# Reshaping a nanobody against a copper-binding protein

The target is a copper-binding protein from Azospira inquinata, possibly a single domain of it: MSPIPIAGQGTVPAESEAPAIPALIRKVDIAKARVMLTHAPVPSLHMSAMTMYFPVKDPAQLQGLKPGMKVQVVFSEREGRVEVAGIRAEE

The starting nanobody, numbered sequentially along its chain: QVQLAESGGGLVQAGGSLRLSCAASGRNLSRLFMGWFRQAPGKERDFVAGIRGIDDEIYYADSVKGRFTITRDNYKNTLYLQMDSLKPEDTAVYYCKGLFYDPEEQELIVVWGQGTLVTVSS

Folding the sequences together gives this model.
């Protein structure tokens, strides 16, 4: 019954906020602290599947990420942008 | 820059109707999503209705299906929300939201309007 809230904190909260979204890394831009992702639909943000750059909340999260990796991504909305709040490689 | 401005809110009796408008201005960017959200006092901002970009897929929150109709006029760059059979629980500030693609930065831009108050009296 409750609508899906828009995540504001960038962490993965208890069940109701922002699920991890599967994505494929296309490019990593360390200098601008952003990552180009081809990602699955993101229902909580009303986003279709697409490929574009997203800034990362914590630039340290880009360490070890390479093009071609499959990842799980938590998106959040902040200050007029959609950013990566969390990102980790799939096992 | 893109700006969104809502209008059309007001006071209406239960069972009545209102039509909200959201005019977009500024840069003419591809619209990946346009939609309506609402926030009642003391509550989180909830999704109401939206139109996703390329396919113009329309979807509604369960609580408003059959009563609300979202439409878009691309020539006027305006999003509408026709609200019929209004109930006191529809009382909220209604916000327009857009997701736009910036081709120069290859990133999303998120824009919210200022909100328009809808009060439904019993």
């Amino acid at each position: 019954m409750s609508p899906i809230p828009i995540a504001g904190q960038g962490t993965v909260p208890a069940e109701s906020e922002a699920p991890a979204i599967p994505a494929l890394i296309r490019k990593v831009d360390i200098a601008k602290a952003r990552v180009m992702l081809t990602h699955a639909p993101v229902p909580s943000l009303h986003m279709s599947a697409m490929t574009m750059y997203f800034p990362v909340k914590d630039p340290a999260q880009l360490q070890g990420l390479k093009p071609g990796m499959k990842v799980q991504v938590v998106f959040s909305e902040r200050e007029g942008r959609v950013e990566v709040a969390g990102i980790r490689a799939e096992e | 820059q893109v700006q969104l401005a809502e209008s059309g809110g007001g006071l209406v009796q239960a069972g009545g109707s209102l039509r909200l408008s959201c005019a977009a201005s500024g840069r003419n960017l591809s619209r990946l999503f346009m939609g309506w959200f609402r926030q009642a006092p003391g509550k989180e901002r909830d999704f109401v209705a939206g139109i996703r970009g390329i396919d113009d897929e329309i979807y509604y929150a369960d609580s408003v299906k059959g009563r609300f109709t979202i439409t878009r006029d691309n020539y006027k760059n305006t999003l509408y929300l026709q609200m019929d059979s209004l109930k006191p629980e529809d009382t909220a500030v209604y916000y327009c939201k857009g997701l736009f693609y910036d081709p120069e930065e290859q990133e999303l831009i998120v824009v919210w309007g200022q909100g328009t108050l809808v009060t439904v009296s019993s």

All structures here are computer models, and every effect on binding is predicted from them, not measured.

## 1. Would you expect F33Y+Y101W to destabilise the complex?

Yes, it is likely to be strongly destabilised. The enlarged rings keep their partners, CDR1 position 33 against target His46 and CDR3 position 101 against target Met52. However, the binder shifts, and its Glu107 loses target Arg34 and Tyr53. Extra bulk may disturb the fit, though neither swap can be singled out. The starting design remains the parent.

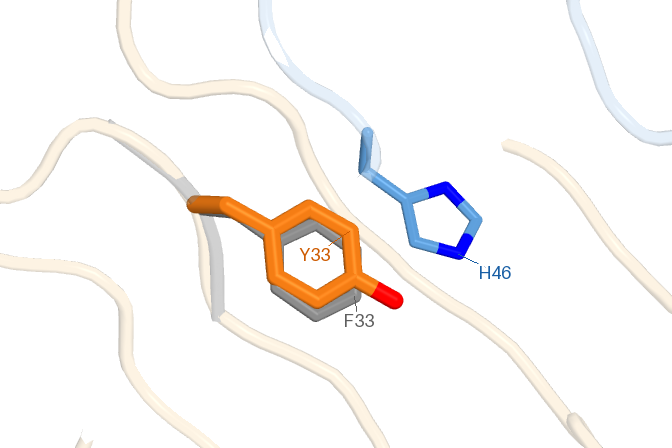
F33Y beside target His46, with the old binder laid onto the new pose, the old side chain gray, the new one orange and the target blue. Throughout, dashed lines are the polar contacts of just the one model drawn; the description keeps to bonds found in a majority of the models.

## 2. Is G53F+I54E expected to increase affinity for the target?

Yes, an increase is expected. Neither CDR2 position had a steady target contact before. Phe53 still has none, but Glu54 hydrogen-bonds to target Ser48, a polar partner that isoleucine's side chain could not use. That bond may help, or Phe53 may reshape the loop. Both swaps enter the parent.

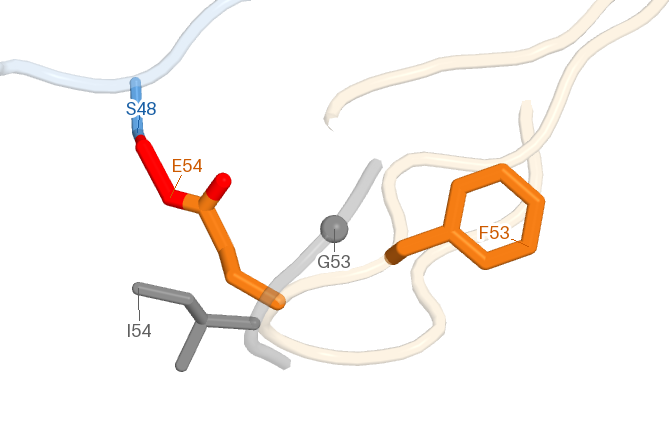
G53F and I54E with target Ser48.

## 3. What is the verdict on L108R: tighter, looser or the same binding?

Much looser, by prediction. In CDR3, Leu108 rests against a hydrophobic patch of target Met47, Met52, Phe54 and Val82. Arginine no longer reaches Phe54, and binder Tyr59 comes away from target His46. A long, charged side chain probably suits this greasy patch poorly, and the parent keeps leucine.

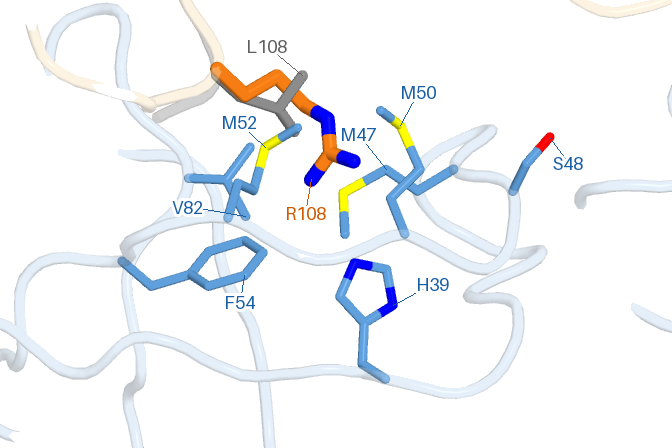
L108R among target residues including Met47, Met52, Phe54 and Val82, with the old binder laid onto the new pose.

## 4. Does R52V+E107Q damage the interface?

Yes, binding likely suffers badly. Binder Glu107 forms salt bridges with target Arg34 and Arg81 and leans on target Tyr53, whereas neutral glutamine only grazes them in a shifted pose. CDR2 position 52 makes just glancing contact with either side chain. The lost charge is the likelier cause, although the swaps are not separated. Neither is kept.

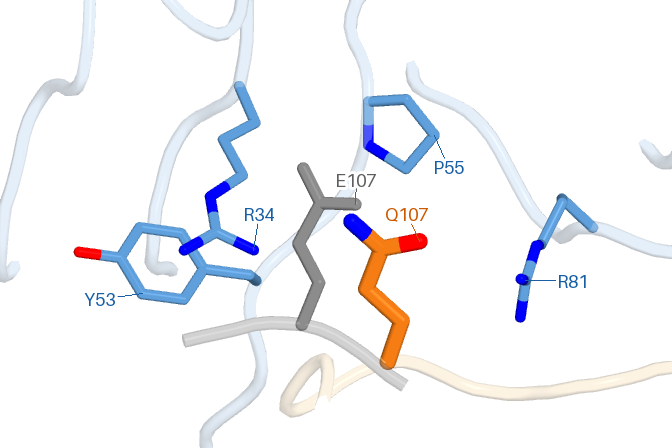
E107Q with target Arg34, Tyr53, Pro55 and Arg81.

## 5. How would you characterise the impact of Y101L+L108F on the bound state?

The bound state is predicted to be destabilised. Binder Leu101 takes over tyrosine's contact with target Met52, and Phe108 extends across the patch to target Met50. The pose moves and binder Leu32 loses Met50, which suggests crowding by the new ring. The parent stands.

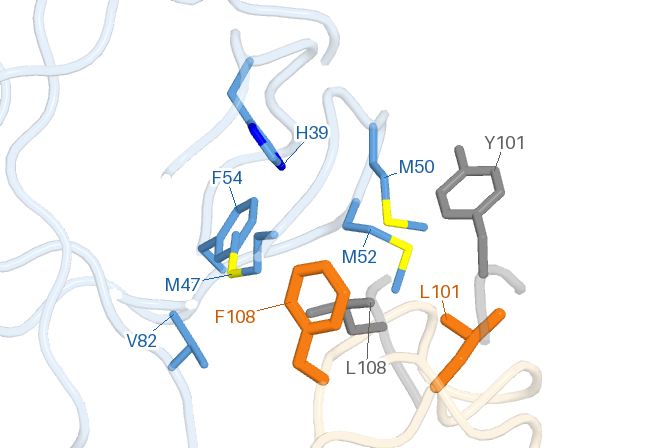
Y101L and L108F with target residues including Met47, Met50, Met52 and Val82.

## 6. Would you expect I109V to destabilise the complex?

No, the complex is likely stabilised. Valine is one carbon shorter than isoleucine, and at this CDR3 position both merely brush target Gly80. The contacts do not explain the gain. Val109 joins the parent.

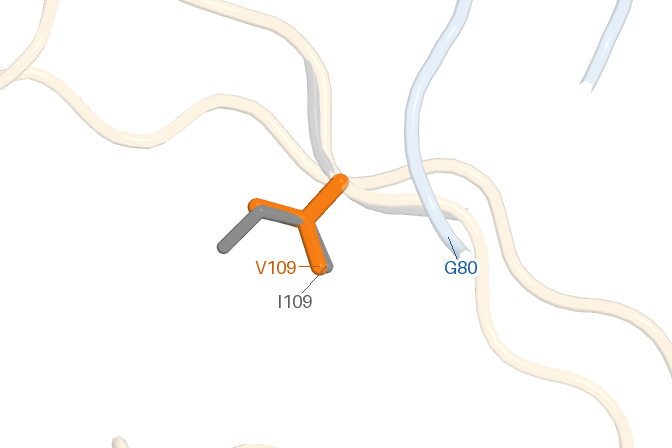
I109V near target Gly80.

## 7. Is L108F alone expected to increase affinity?

No, a large decrease is expected. Phenylalanine adds contact with target Met50 and a backbone hydrogen bond to target Val82, but the binder repositions. Its Leu32 leaves Met50, and its Lys97 and Glu105 lose salt bridges to target Glu77 and Arg34, respectively. The ring seems to win local contacts at the expense of the wider fit, and it is not retained.

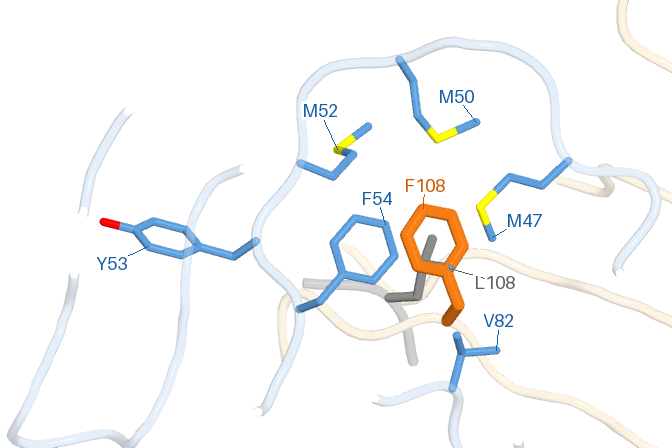
L108F with target residues including Met47, Met50, Met52, Phe54 and Val82.

## 8. Does L108A make binding tighter, looser or the same?

Tighter, the models predict. Alanine gives up target Met47, Met52 and Phe54 and touches only Val82. Elsewhere, binder Glu54 settles against target Ser48, while binder Val110 lets go of target Arg81. Given the results with arginine and phenylalanine, space here appears limited, and even leucine may be too large. Ala108 is carried forward.

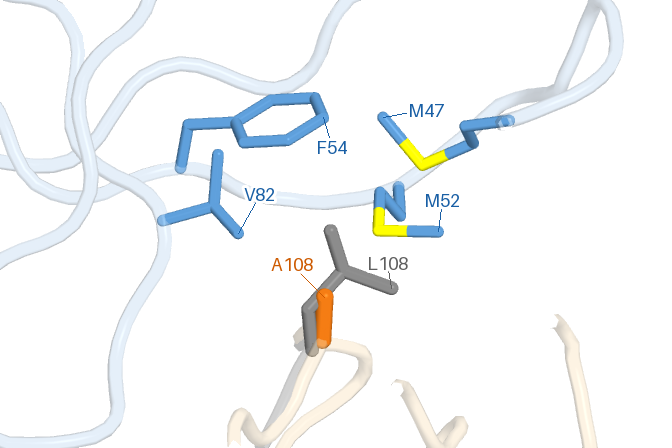
L108A with target Met47, Met52, Phe54 and Val82.

## 9. Does F33I+E105H harm the interface?

Yes, binding likely suffers. Binder Ile33 still touches target His46, and His105 in CDR3 preserves the backbone hydrogen bond to target Arg34. Yet the pose shifts, and binder Glu54 sits less snugly on target Ser48. Losing the flat ring at 33 or the negative charge at 105 could be responsible. The parent is unchanged.

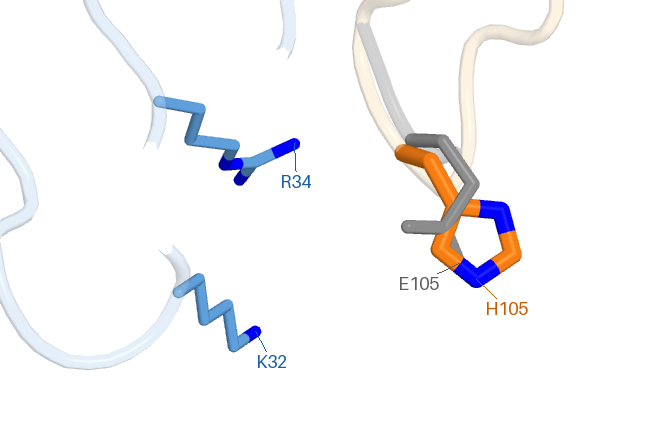
E105H with target Lys32 and Arg34.

## 10. What does E54V+Q106M do to the bound state?

Its predicted stability is essentially unaltered. Binder Val54 cannot make glutamate's hydrogen bond to target Ser48. In CDR3, Met106 keeps the backbone bond to target Tyr53 and adds nonpolar contact with that residue and target Met36. A loss and a gain may cancel, or both may matter little. Neither swap is adopted.

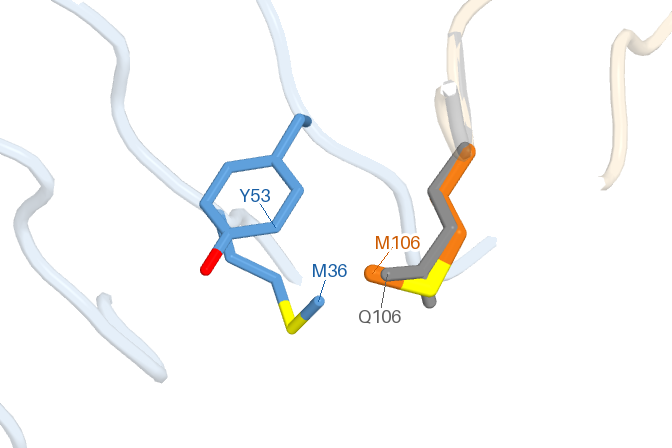
Q106M with target Met36 and Tyr53.

## 11. Would you expect R52K to destabilise the complex?

No, stability likely stays about the same. Binder Arg52 now lies against target His46, and lysine, also long and positive, does likewise. The loss of packing by binder Glu54 on target Ser48 and binder Tyr59 on His46 carries no clear cost. The parent keeps arginine.

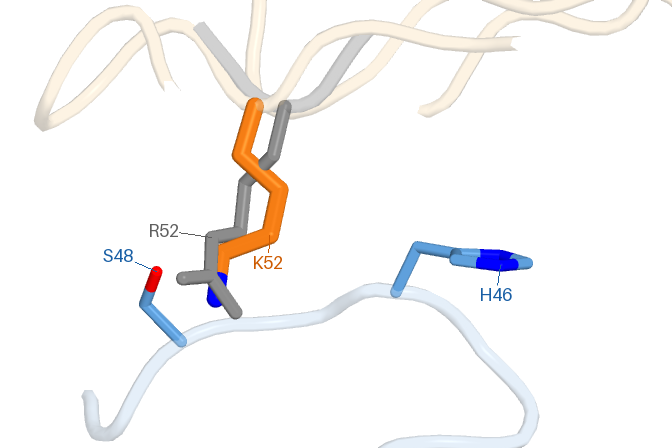
R52K with target His46 and Ser48.

## 12. Is A108I+V109L expected to increase affinity?

No, a decrease is expected. Binder Ile108 spreads from target Val82 onto Met47, Met50, Met52 and Phe54, while Leu109 only skims target Gly80 and Arg81. As with phenylalanine at 108, the pose shifts and binder Leu32 loses Met50. A new salt bridge from binder Asp102 to Arg81 does not compensate. Crowding at 108 fits the pattern, though Leu109 may contribute, and both are dropped.

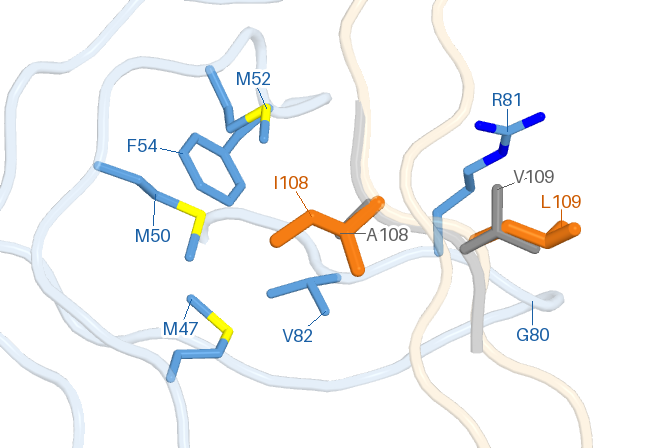
A108I and V109L with target residues including Met50, Met52, Gly80 and Val82.

## 13. What is the verdict on E105W: tighter, looser or the same?

About the same, by prediction. Tryptophan adds contact with target Lys32, and the hydrogen bond to target Arg34 survives. That bond comes from the binder's backbone, which may explain why so different a side chain is tolerated. Glu105 stays in the parent.

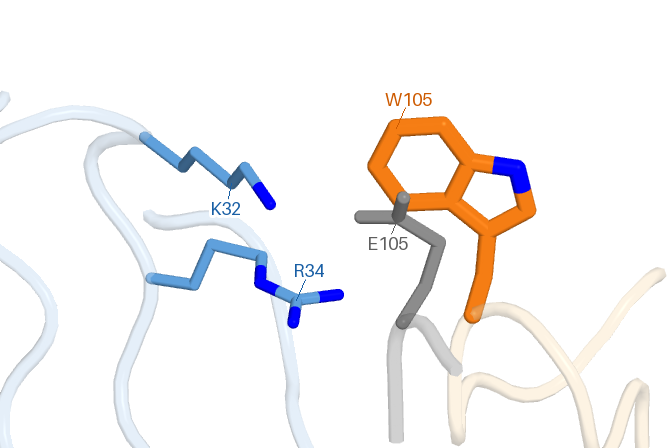
E105W with target Lys32 and Arg34.

## 14. Does K97L+L99Q damage the interface?

Yes, binding likely suffers severely. In CDR3, Lys97 pairs with target Glu77 and Leu99 rests on target Met47. Both replacements turn to target Gly80 instead, leucine by packing and glutamine by a hydrogen bond to its backbone. As the binder moves, its Phe33 and framework Phe47 leave target His46, and its Leu32 leaves target Met50. New contacts elsewhere apparently cannot make up for these losses. The blame cannot be divided, and neither swap is kept.

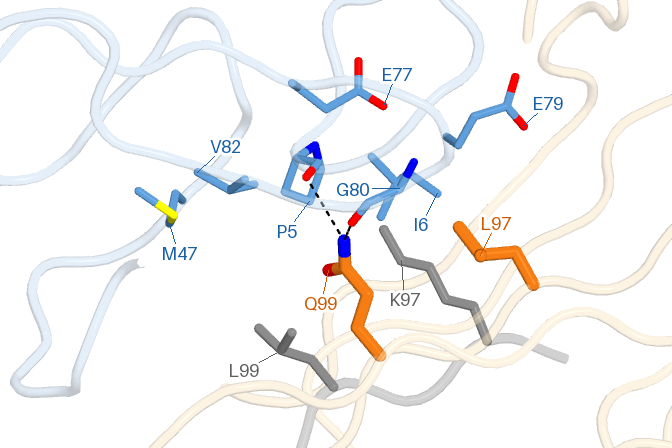
K97L and L99Q with target residues including Met47, Glu77 and Gly80.

## 15. How would you characterise the impact of F33L on the bound state?

The bound state is predicted to be greatly destabilised. Leucine still reaches target His46, but binder Leu32, Glu54 and Ala108 lose their packing on target Met50, Ser48 and Val82, respectively. Phenylalanine's flat ring probably seats the binder in a way that leucine cannot. The variants carrying tyrosine or isoleucine here also fared poorly, though each had a second swap. Phe33 remains.

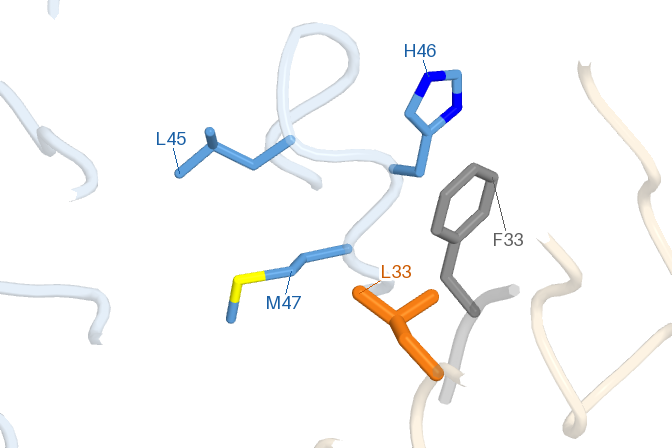
F33L with target Leu45, His46 and Met47.

## 16. Would you expect L32G to destabilise the complex?

Yes, the complex is likely destabilised. Leu32 in CDR1 makes hydrophobic contact with target Met50, whereas glycine has no side chain and finds no steady partner. Binder Glu54 also loses its packing on target Ser48. The missing contact, perhaps with a floppier loop, would account for the decline. The parent keeps Leu32.

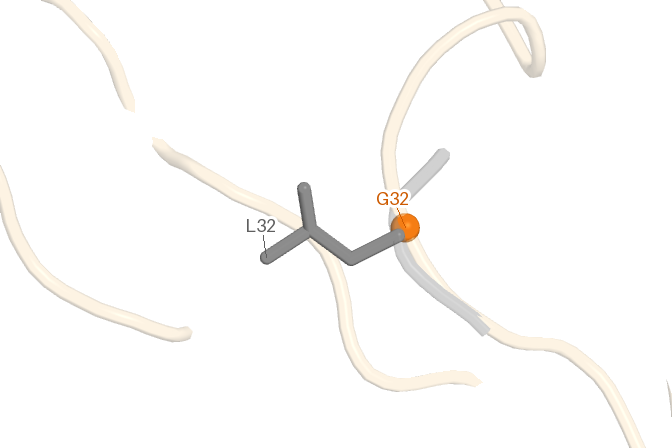
L32G, with the old binder laid onto the new pose and no target residue near enough to draw.

## What does this target want from a binder?

The best design is variant 8, which carries G53F+I54E+L108A+I109V and is predicted, with a confidently modelled interface, to bind far better than the start: QVQLAESGGGLVQAGGSLRLSCAASGRNLSRLFMGWFRQAPGKERDFVAGIRFEDDEIYYADSVKGRFTITRDNYKNTLYLQMDSLKPEDTAVYYCKGLFYDPEEQEAVVVWGQGTLVTVSS

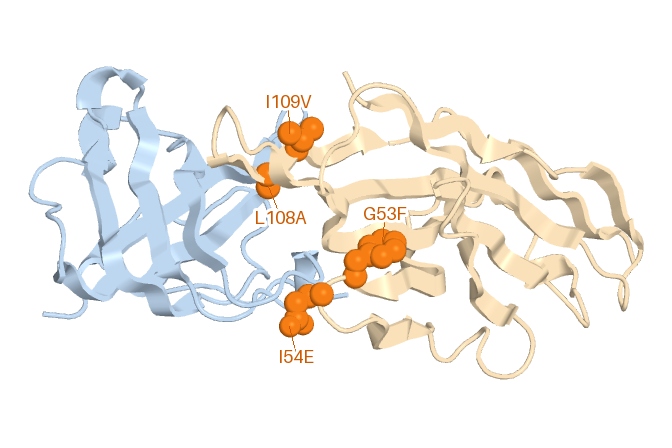
The final complex, with the target pale blue, the binder pale orange and the side chains that differ from the start as orange spheres.

The predictions favour nonpolar contact with the target's histidine and methionines. Binder Phe33, Phe47, Arg52 and Tyr59 gather around target His46, while binder Leu32, Leu99 and Tyr101 meet target Met50, Met47 and Met52, respectively. Single swaps support phenylalanine at 33 and a hydrophobic side chain at 32.

They also favour complementary charges, with binder Lys97 facing target Glu77 and binder Glu107 facing target Arg34 and Arg81, although both were changed only in double swaps. Binder positions 105, 106 and 110 supply backbone hydrogen bonds to target Arg34, Tyr53 and Gly80. Position 105 accepts tryptophan and position 52 accepts lysine. Phe53 and Glu54 help as a pair, but the bond to target Ser48 is not shown to be essential.

Finally, the models prefer small side chains at binder positions 108 and 109, namely alanine and valine. They argue against bulk or positive charge at 108, where touching more of the target repeatedly comes with weaker predicted binding.